# Substitutions in a nanobody against a thioesterase domain

The target was a thioesterase domain-containing protein, and the binder was a nanobody (VHH) of 113 residues. All structures and outcomes were computed, and none was measured in an experiment.

Target sequence: MIHLRKEVTPEYLNGLGKEFLPELLNVEIVSLEEGRLTGSMEISHFHMAPNGYLHAASIIALADTCCGYGTAAHLPEGALGFTTIELKSNHLSTQRDGKILCVSTAQHIGRTTQVWDAIVTSAETGKKIAMFRCTQMILWPKN

Starting nanobody: QVQLVESGGGLVQPGRSLRLSCAASGYSISDYTMAWYRQAPGKQRELVASILSSGSATYADSVKGRFTISRDNGKNTVYLQMNSLKPEDTAVYYCNVIWADYWGQGTQVTVSS

The predicted pose of the binder on its target:
């Protein structure tokens, strides 16, 4: 059985994101437990598309980070890492300021692949902003 | 088998320098982000520095400006140059692939008067 790695914490994950896209986009990992991770993103001007809505890629960056870090936290022993091979996002509404939350949940934790869902909501209202799924390929040493 | 072997630790006085080495075998480091971690007695293992396959590096605030991580893909080796060492740097130092769980014995660094 593949379980949550005890040494992986929100603090560890946030440290990994420093000087990379998660920090640039104000992504913060809030909590982590077996099969579930919560992150947040404080909205700024630079998250917006010119049409006045949150850029879809900003929302995707939050969801993808929460799923990828979920995979990292549940990486099977002996694996060298993972890579995203597919993602899909359905954008249902928007938010112009404040904070959005993302909860990622493992749907499949296998030896060669993992599938994670994520739901993005408004921190203030609970309104659903996006639904997201990604598939991660687990990387193993060559024979 | 994948193995990561740390070396270069020792006992040094504050203000001195050490260079750690991490020899990898069983895979090529060239496509992976490599990292140095440390663990002091009674504390959790913490990330010290990481280096992308491109050579771009990042550092924990506590070591920024004092430590330099580097890689030699041809030798399948990662290095940590540690300058201006402080007693707070005392720990066992480990290297790893950023996502992996291949922990070796580590190499002890002790900074003491």
């Amino acid at each position: 059985m593949i379980h949550l790695r005890k040494e992986v914490t929100p603090e560890y994950l946030n440290g990994l994101g420093k000087e990379f896209l998660p920090e640039l986009l104000n992504v913060e990992i809030v909590s982590l437990e077996e099969g579930r991770l919560t992150g947040s993103m404080e909205i700024s001007h630079f998250h917006m598309a010119p049409n006045g809505y949150l850029h879809a890629a900003s929302i995707i960056a939050l969801a993808d980070t929460c799923c990828g870090y979920g995979t990292a936290a549940h990486l099977p022993e002996g694996a060298l890492g993972f890579t995203t091979i597919e993602l899909k996002s359905n954008h249902l509404s928007t938010q112009r300021d404040g904070k959005i939350l993302c909860v990622s949940t493992a749907q499949h934790i296998g030896r060669t692949t993992q599938v994670w869902d994520a739901i993005v909501t408004s921190a203030e209202t609970g309104k659903k902003i996006a639904m997201f799924r990604c598939t991660q390929m687990i990387l193993w040493p060559k024979n | 088998q994948v193995q990561l072997v740390e070396s270069g630790g020792g006992l040094v006085q504050p203000g001195r320098s050490l260079r750690l080495s991490c020899a990898a075998s069983g895979y090529s480091i060239s496509d992976y982000t490599m990292a140095w971690y440390r663990q002091a007695p009674g504390k959790q293992r913490e990330l010290v520095a990481s280096i992308l396959s491109s050579g771009s590096a990042t550092y924990a605030d506590s070591v920024k400006g004092r430590f330099t991580i580097s890689r030699d893909n041809g030798k399948n080796t990662v290095y940590l140059q540690m300058n201006s060492l402080k007693p707070e740097d005392t720990a066992v130092y480990y290297c790893n692939v950023i996502w992996a769980d291949y922990w070796g014995q580590g190499t002890q660094v002790t900074v003491s008067s």

The site on the target included helical residues (Tyr12, Leu16), strand residues (Leu80, Leu139) and loops around Arg5, Phe20, Glu77 and Pro141. At the start, the binder's CDR1 touched target Leu80, CDR2 met target Phe20, and Trp99 of CDR3 lay among target Leu16, Ala72 and Leu75.

Numbering is sequential along each chain and follows no antibody scheme. Each mutant was made from, and compared with, the reference, meaning the best design up to that point.

## 1. Ser50Leu

The binder was modified through Ser50Leu, and its predicted affinity rose. In CDR2, Ser50 had made no steady contact, whereas leucine reached target Phe20. Covering that ring with a nonpolar side chain probably outweighed the loss of a backbone hydrogen bond from binder Ile98 to target Tyr12. This mutant became the reference.

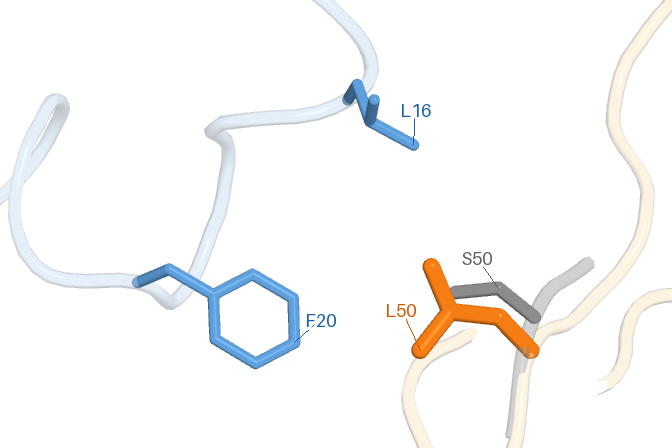
Ser50Leu, with the old side chain in gray, the new one in orange, and target Leu16 and Phe20 in blue. Throughout, dashed lines are the polar contacts of just the one model drawn; the description keeps to bonds found in a majority of the models.

## 2. Ser54Gly, Val97Ala and Asp101Phe

With Ser54Gly, Val97Ala and Asp101Phe, modelled affinity climbed above the reference. In CDR3, Asp101 had held a negative charge near target Glu7. Phenylalanine removed that repulsion and settled against target Arg5, Glu7, Val8 and Tyr12. Position 54 touched nothing steadily in either form, and Ala97 gave up a faint contact with target Leu80. Phe101 was the likeliest contributor, though it was not tested alone. All three substitutions were carried forward.

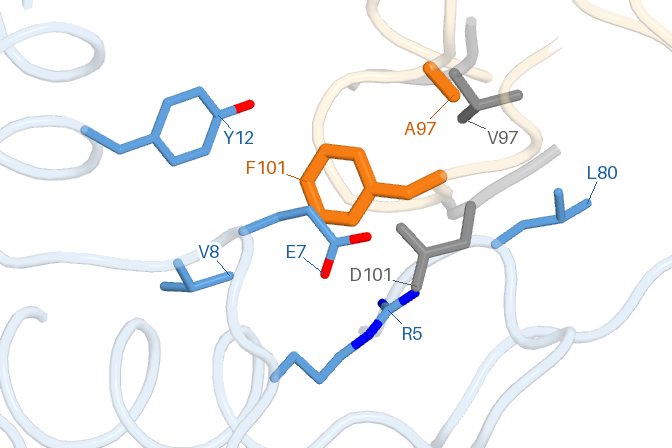
Asp101Phe and Val97Ala, with target Arg5, Glu7, Val8, Tyr12 and Leu80.

## 3. Asp31Gly

The affinity of the Asp31Gly mutant was estimated to be lower than that of the reference. Neither residue at this CDR1 position touched the target steadily, so direct contacts did not explain the result. Binder Trp99 did lose its backbone hydrogen bond to target Arg5. Aspartate was retained.

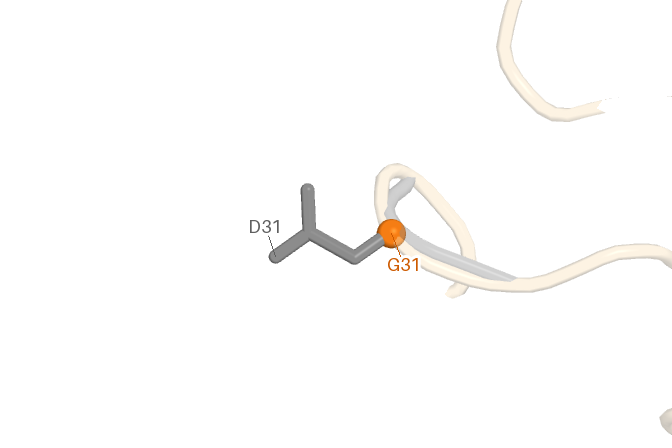
Asp31Gly, with no target residue near enough to be drawn.

## 4. Tyr27Ile

For Tyr27Ile, binding was expected to fall sharply. The CDR1 tyrosine had rested against target Leu80 and Pro141, and isoleucine held neither. Backbone hydrogen bonds from binder Ile98 and Trp99 also disappeared. Nonpolar character alone was apparently insufficient without the reach of a ring, and tyrosine stayed.

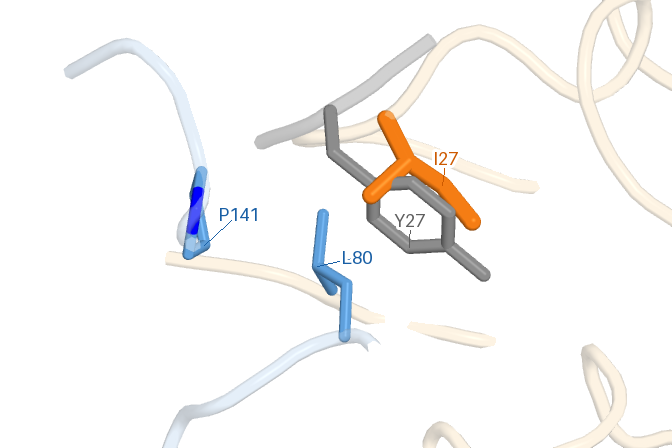
Tyr27Ile beside target Leu80 and Pro141.

## 5. Gly26Pro, Leu50Met and Tyr102Trp

The mutant carrying Gly26Pro, Leu50Met and Tyr102Trp was predicted to be a much weaker binder than the reference. Pro26 lost glycine's faint contacts, while Met50 still met target Phe20. Trp102 exchanged a hydrogen bond to the backbone of target Gly78 for one to target Glu77. The binder shifted, separating its Tyr27 from target Leu80 and breaking the hydrogen bond between its Tyr37 and target Tyr12. No single cause could be identified, and the set was dropped.

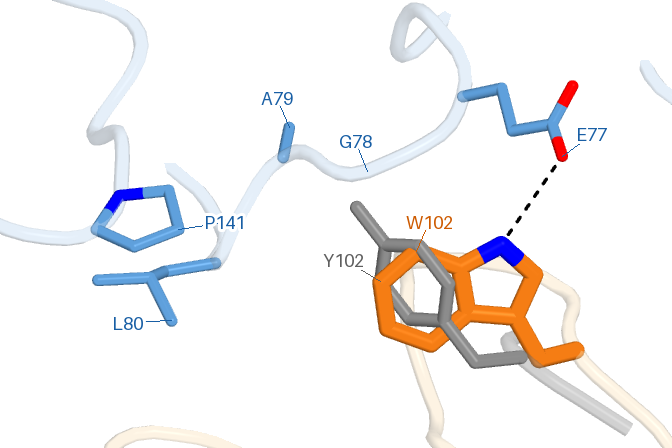
Tyr102Trp near target Glu77, Gly78 and Ala79.

## 6. Ser28Leu, Tyr32Trp and Tyr102Gln

Ser28Leu, Tyr32Trp and Tyr102Gln were introduced together, and computed affinity rose. In CDR1, Tyr32 had touched only target Leu80, but the larger tryptophan ring also covered target Leu139, Trp140 and Pro141. Leu28 formed a backbone-to-backbone hydrogen bond with target Lys142, which also gained a salt bridge to binder Asp31. In CDR3, Gln102 left target Gly78 and hydrogen-bonded to target Glu77. This mutant became the reference.

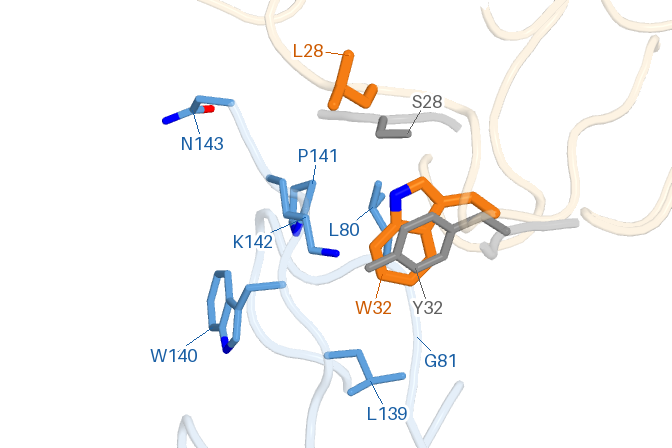
Tyr32Trp and Ser28Leu, with target Leu80, Leu139, Trp140, Pro141 and Lys142.

## 7. Trp32Tyr

The modelled affinity of the Trp32Tyr mutant sank far below the reference. Tyrosine kept target Leu80 but lost target Leu139, Trp140 and Pro141. This lone reversal isolated position 32 and suggested that the broad indole ring was needed to span the nonpolar patch. Tryptophan was retained.

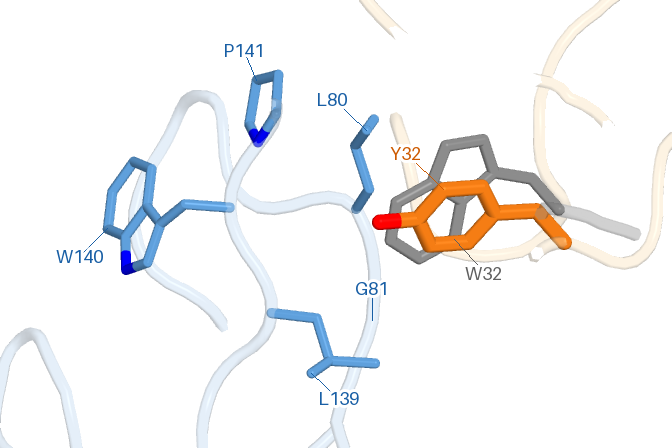
Trp32Tyr facing target Leu80, Leu139, Trp140 and Pro141.

## 8. Tyr27Trp

The affinity of the Tyr27Trp mutant was estimated to be close to that of the reference. Tryptophan touched target Leu80 and Pro141 just as tyrosine had. Either ring seemed to serve here, and the extra bulk found no new partner. The reference was unchanged.

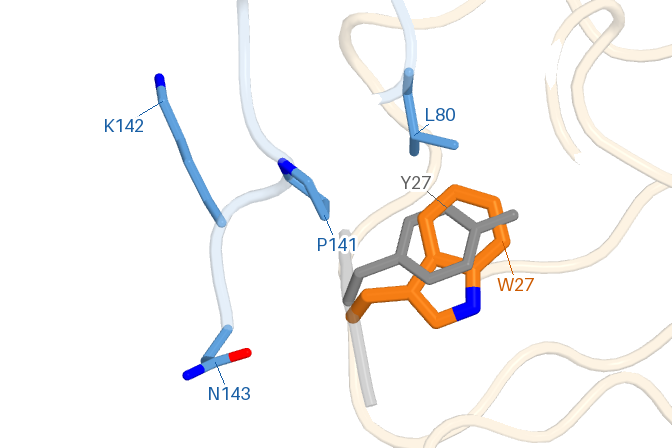
Tyr27Trp beside target Leu80 and Pro141.

## 9. Tyr27Gln, Ala97Trp and Phe101Tyr

For Tyr27Gln, Ala97Trp and Phe101Tyr together, binding was expected to drop steeply. Gln27 preserved tyrosine's contacts and added a hydrogen bond to the backbone of target Lys142, while Trp97 lay against target Leu80. Tyr101 hydrogen-bonded to target Arg5 but left target Val8 and Tyr12. Binder Trp32 also lost target Trp140 and Pro141. The new hydrogen bonds apparently did not repay the lost nonpolar contact, and the set was dropped.

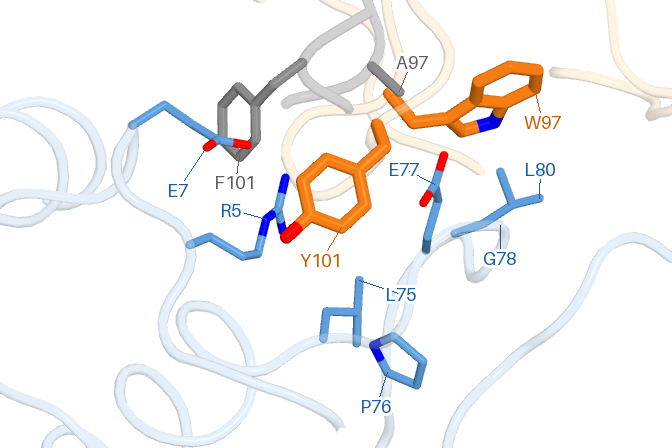
Phe101Tyr and Ala97Trp, with target Arg5, Glu7, Glu77 and Leu80.

## 10. Phe101Val

The Phe101Val mutant was predicted to bind far more weakly than the reference. Valine kept target Arg5 but traded target Glu7, Val8 and Tyr12 for Leu75, Glu77 and a backbone hydrogen bond with Ala79. Binder Tyr27 and Trp32 both lost target Pro141, suggesting that the phenyl ring had helped to seat the whole binder. Phenylalanine stayed.

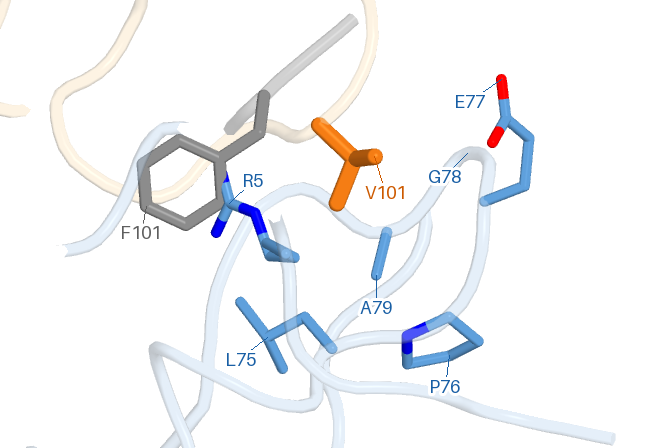
Phe101Val, with the old binder laid onto the new pose, near target Arg5, Leu75, Glu77 and Ala79.

## 11. Tyr27Trp, Leu50Val and Phe101Ile

The binder was altered through Tyr27Trp, Leu50Val and Phe101Ile, and its predicted affinity fell sharply. Trp27 kept tyrosine's contacts, but the shorter Val50 missed target Phe20, as did binder Leu52. Ile101 touched target Arg5 and Glu77, away from Val8 and Tyr12. Since Tyr27Trp alone had been neutral, the other two substitutions were the likelier causes. None was kept.

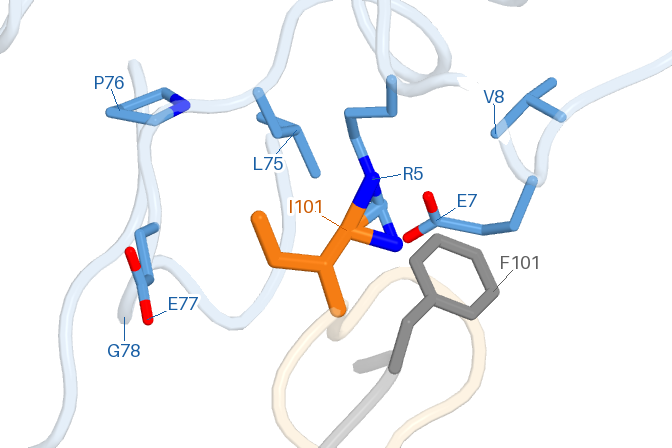
Phe101Ile, with target Arg5, Glu7, Val8 and Glu77.

## 12. Asp31Asn, Leu50Ala and Phe101Trp

With Asp31Asn, Leu50Ala and Phe101Trp, modelled affinity dropped far below the reference. Uncharged Asn31 lost the salt bridge to target Lys142, and Ala50 fell short of target Phe20. Trp101 lay against target Arg5, Pro76 and Glu77, so a larger ring did not reproduce phenylalanine's fit. Any of these changes could have contributed, and all were discarded.

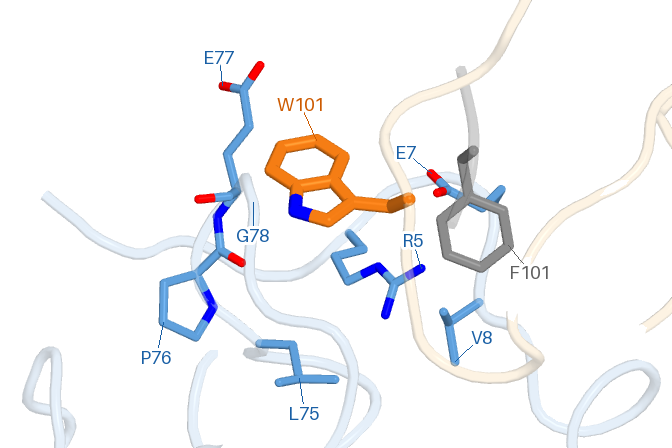
Phe101Trp, with target Arg5, Val8, Pro76 and Glu77.

## 13. Leu28Ser, Trp32Tyr and Phe101Tyr

The affinity of the mutant with Leu28Ser, Trp32Tyr and Phe101Tyr was estimated to be much lower than that of the reference. Ser28 lost the backbone bond to target Lys142, and Tyr32 kept only target Leu80. Tyr101 again left target Val8 and Tyr12, this time hydrogen-bonding to the backbone of target Leu75. Trp32Tyr had been costly by itself, so the other effects could not be judged. The reference stood.

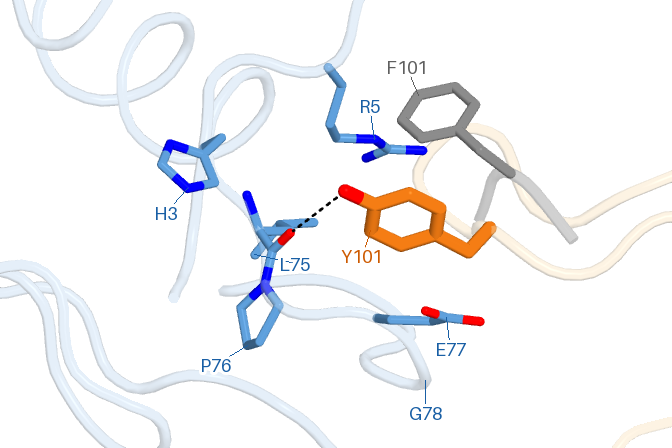
Phe101Tyr, with the old binder laid onto the new pose, near target Arg5, Leu75, Pro76 and Glu77.

## 14. Trp32Tyr, Leu50Ser and Ala97Val

For Trp32Tyr, Leu50Ser and Ala97Val, all returns to starting residues, binding was expected to fall greatly. Tyr32 again touched only target Leu80, and Ser50 let go of target Phe20. Val97 gained contact with target Leu80, which apparently could not compensate. The reversals were discarded.

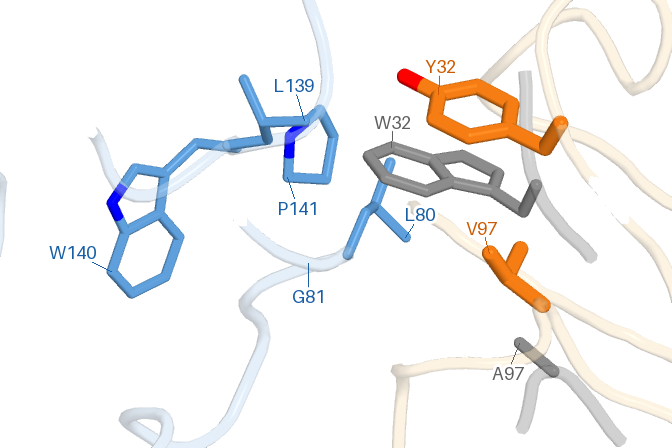
Trp32Tyr and Ala97Val, with target Leu80, Leu139, Trp140 and Pro141.

## 15. Tyr27Ala, Leu28Phe and Leu52Phe

The mutant with Tyr27Ala, Leu28Phe and Leu52Phe was predicted to be a far weaker binder than the reference. Ala27 only grazed target Pro141, and Phe28 lost the backbone bond to target Lys142. Phe52, although larger than leucine, scarcely met target Phe20. Contact thinned in both CDR1 and CDR2, so no one substitution could be blamed, and none was kept.

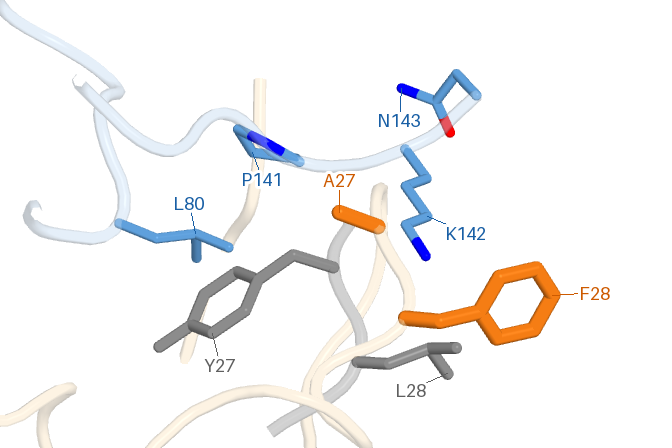
Tyr27Ala and Leu28Phe, with target Leu80, Pro141 and Lys142.

## 16. Gly26Glu, Tyr27Arg and Asp31Asn

Gly26Glu, Tyr27Arg and Asp31Asn were made together in CDR1, and computed affinity fell. Glu26 merely brushed target Asn143, Arg27 kept target Pro141 but lost Leu80, and Asn31 gave up the salt bridge to target Lys142. Either loss might have accounted for the decline. The reference was unchanged.

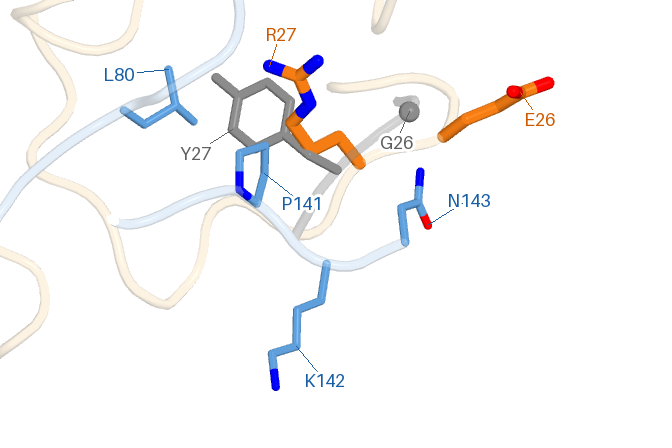
Tyr27Arg and Gly26Glu, with target Leu80, Pro141, Lys142 and Asn143.

## What the predictions favored

The best design was mutant 6, which carried Ser28Leu, Tyr32Trp, Ser50Leu, Ser54Gly, Val97Ala, Asp101Phe and Tyr102Gln. It was predicted to bind far better than the starting nanobody, through a confidently modelled interface.

Final nanobody: QVQLVESGGGLVQPGRSLRLSCAASGYLISDWTMAWYRQAPGKQRELVALILSGGSATYADSVKGRFTISRDNGKNTVYLQMNSLKPEDTAVYYCNAIWAFQWGQGTQVTVSS

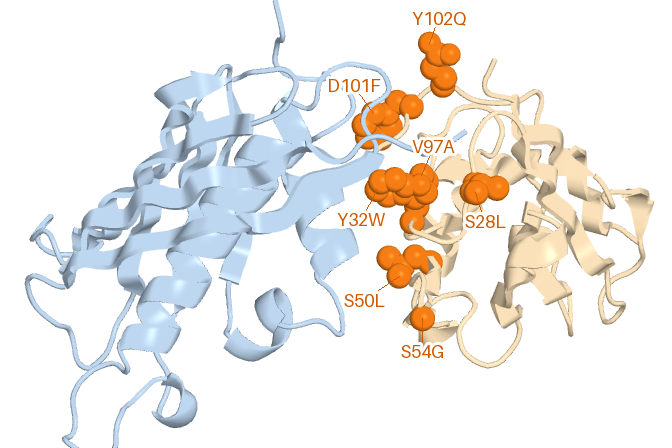
The final complex, with the target in pale blue, the binder in pale orange, and side chains that differ from the start as orange spheres.

The predictions favored a binder that covered three largely nonpolar patches. Around target Leu80 and Pro141, they favored tryptophan at binder position 32 and tyrosine or tryptophan at 27. Against target Val8 and Tyr12, they favored phenylalanine at 101, the only residue tried there that reached both. At target Phe20, they favored leucine at 50, alongside binder Leu52.

Binder Tyr37, Ile98 and Trp99 also carried the interface but were never varied. Polar support came from binder Asp31 and the Leu28 backbone at target Lys142, binder Gln102 at target Glu77, and binder Lys64 at target Glu19, though none of these bonds was tested in isolation.

The predictions argued against smaller side chains such as isoleucine at 27, tyrosine at 32, serine at 50 and valine at 101, and against glycine at 31. Less directly, they discouraged an acidic residue beside target Glu7, and new hydrogen bonds gained at the expense of nonpolar contact.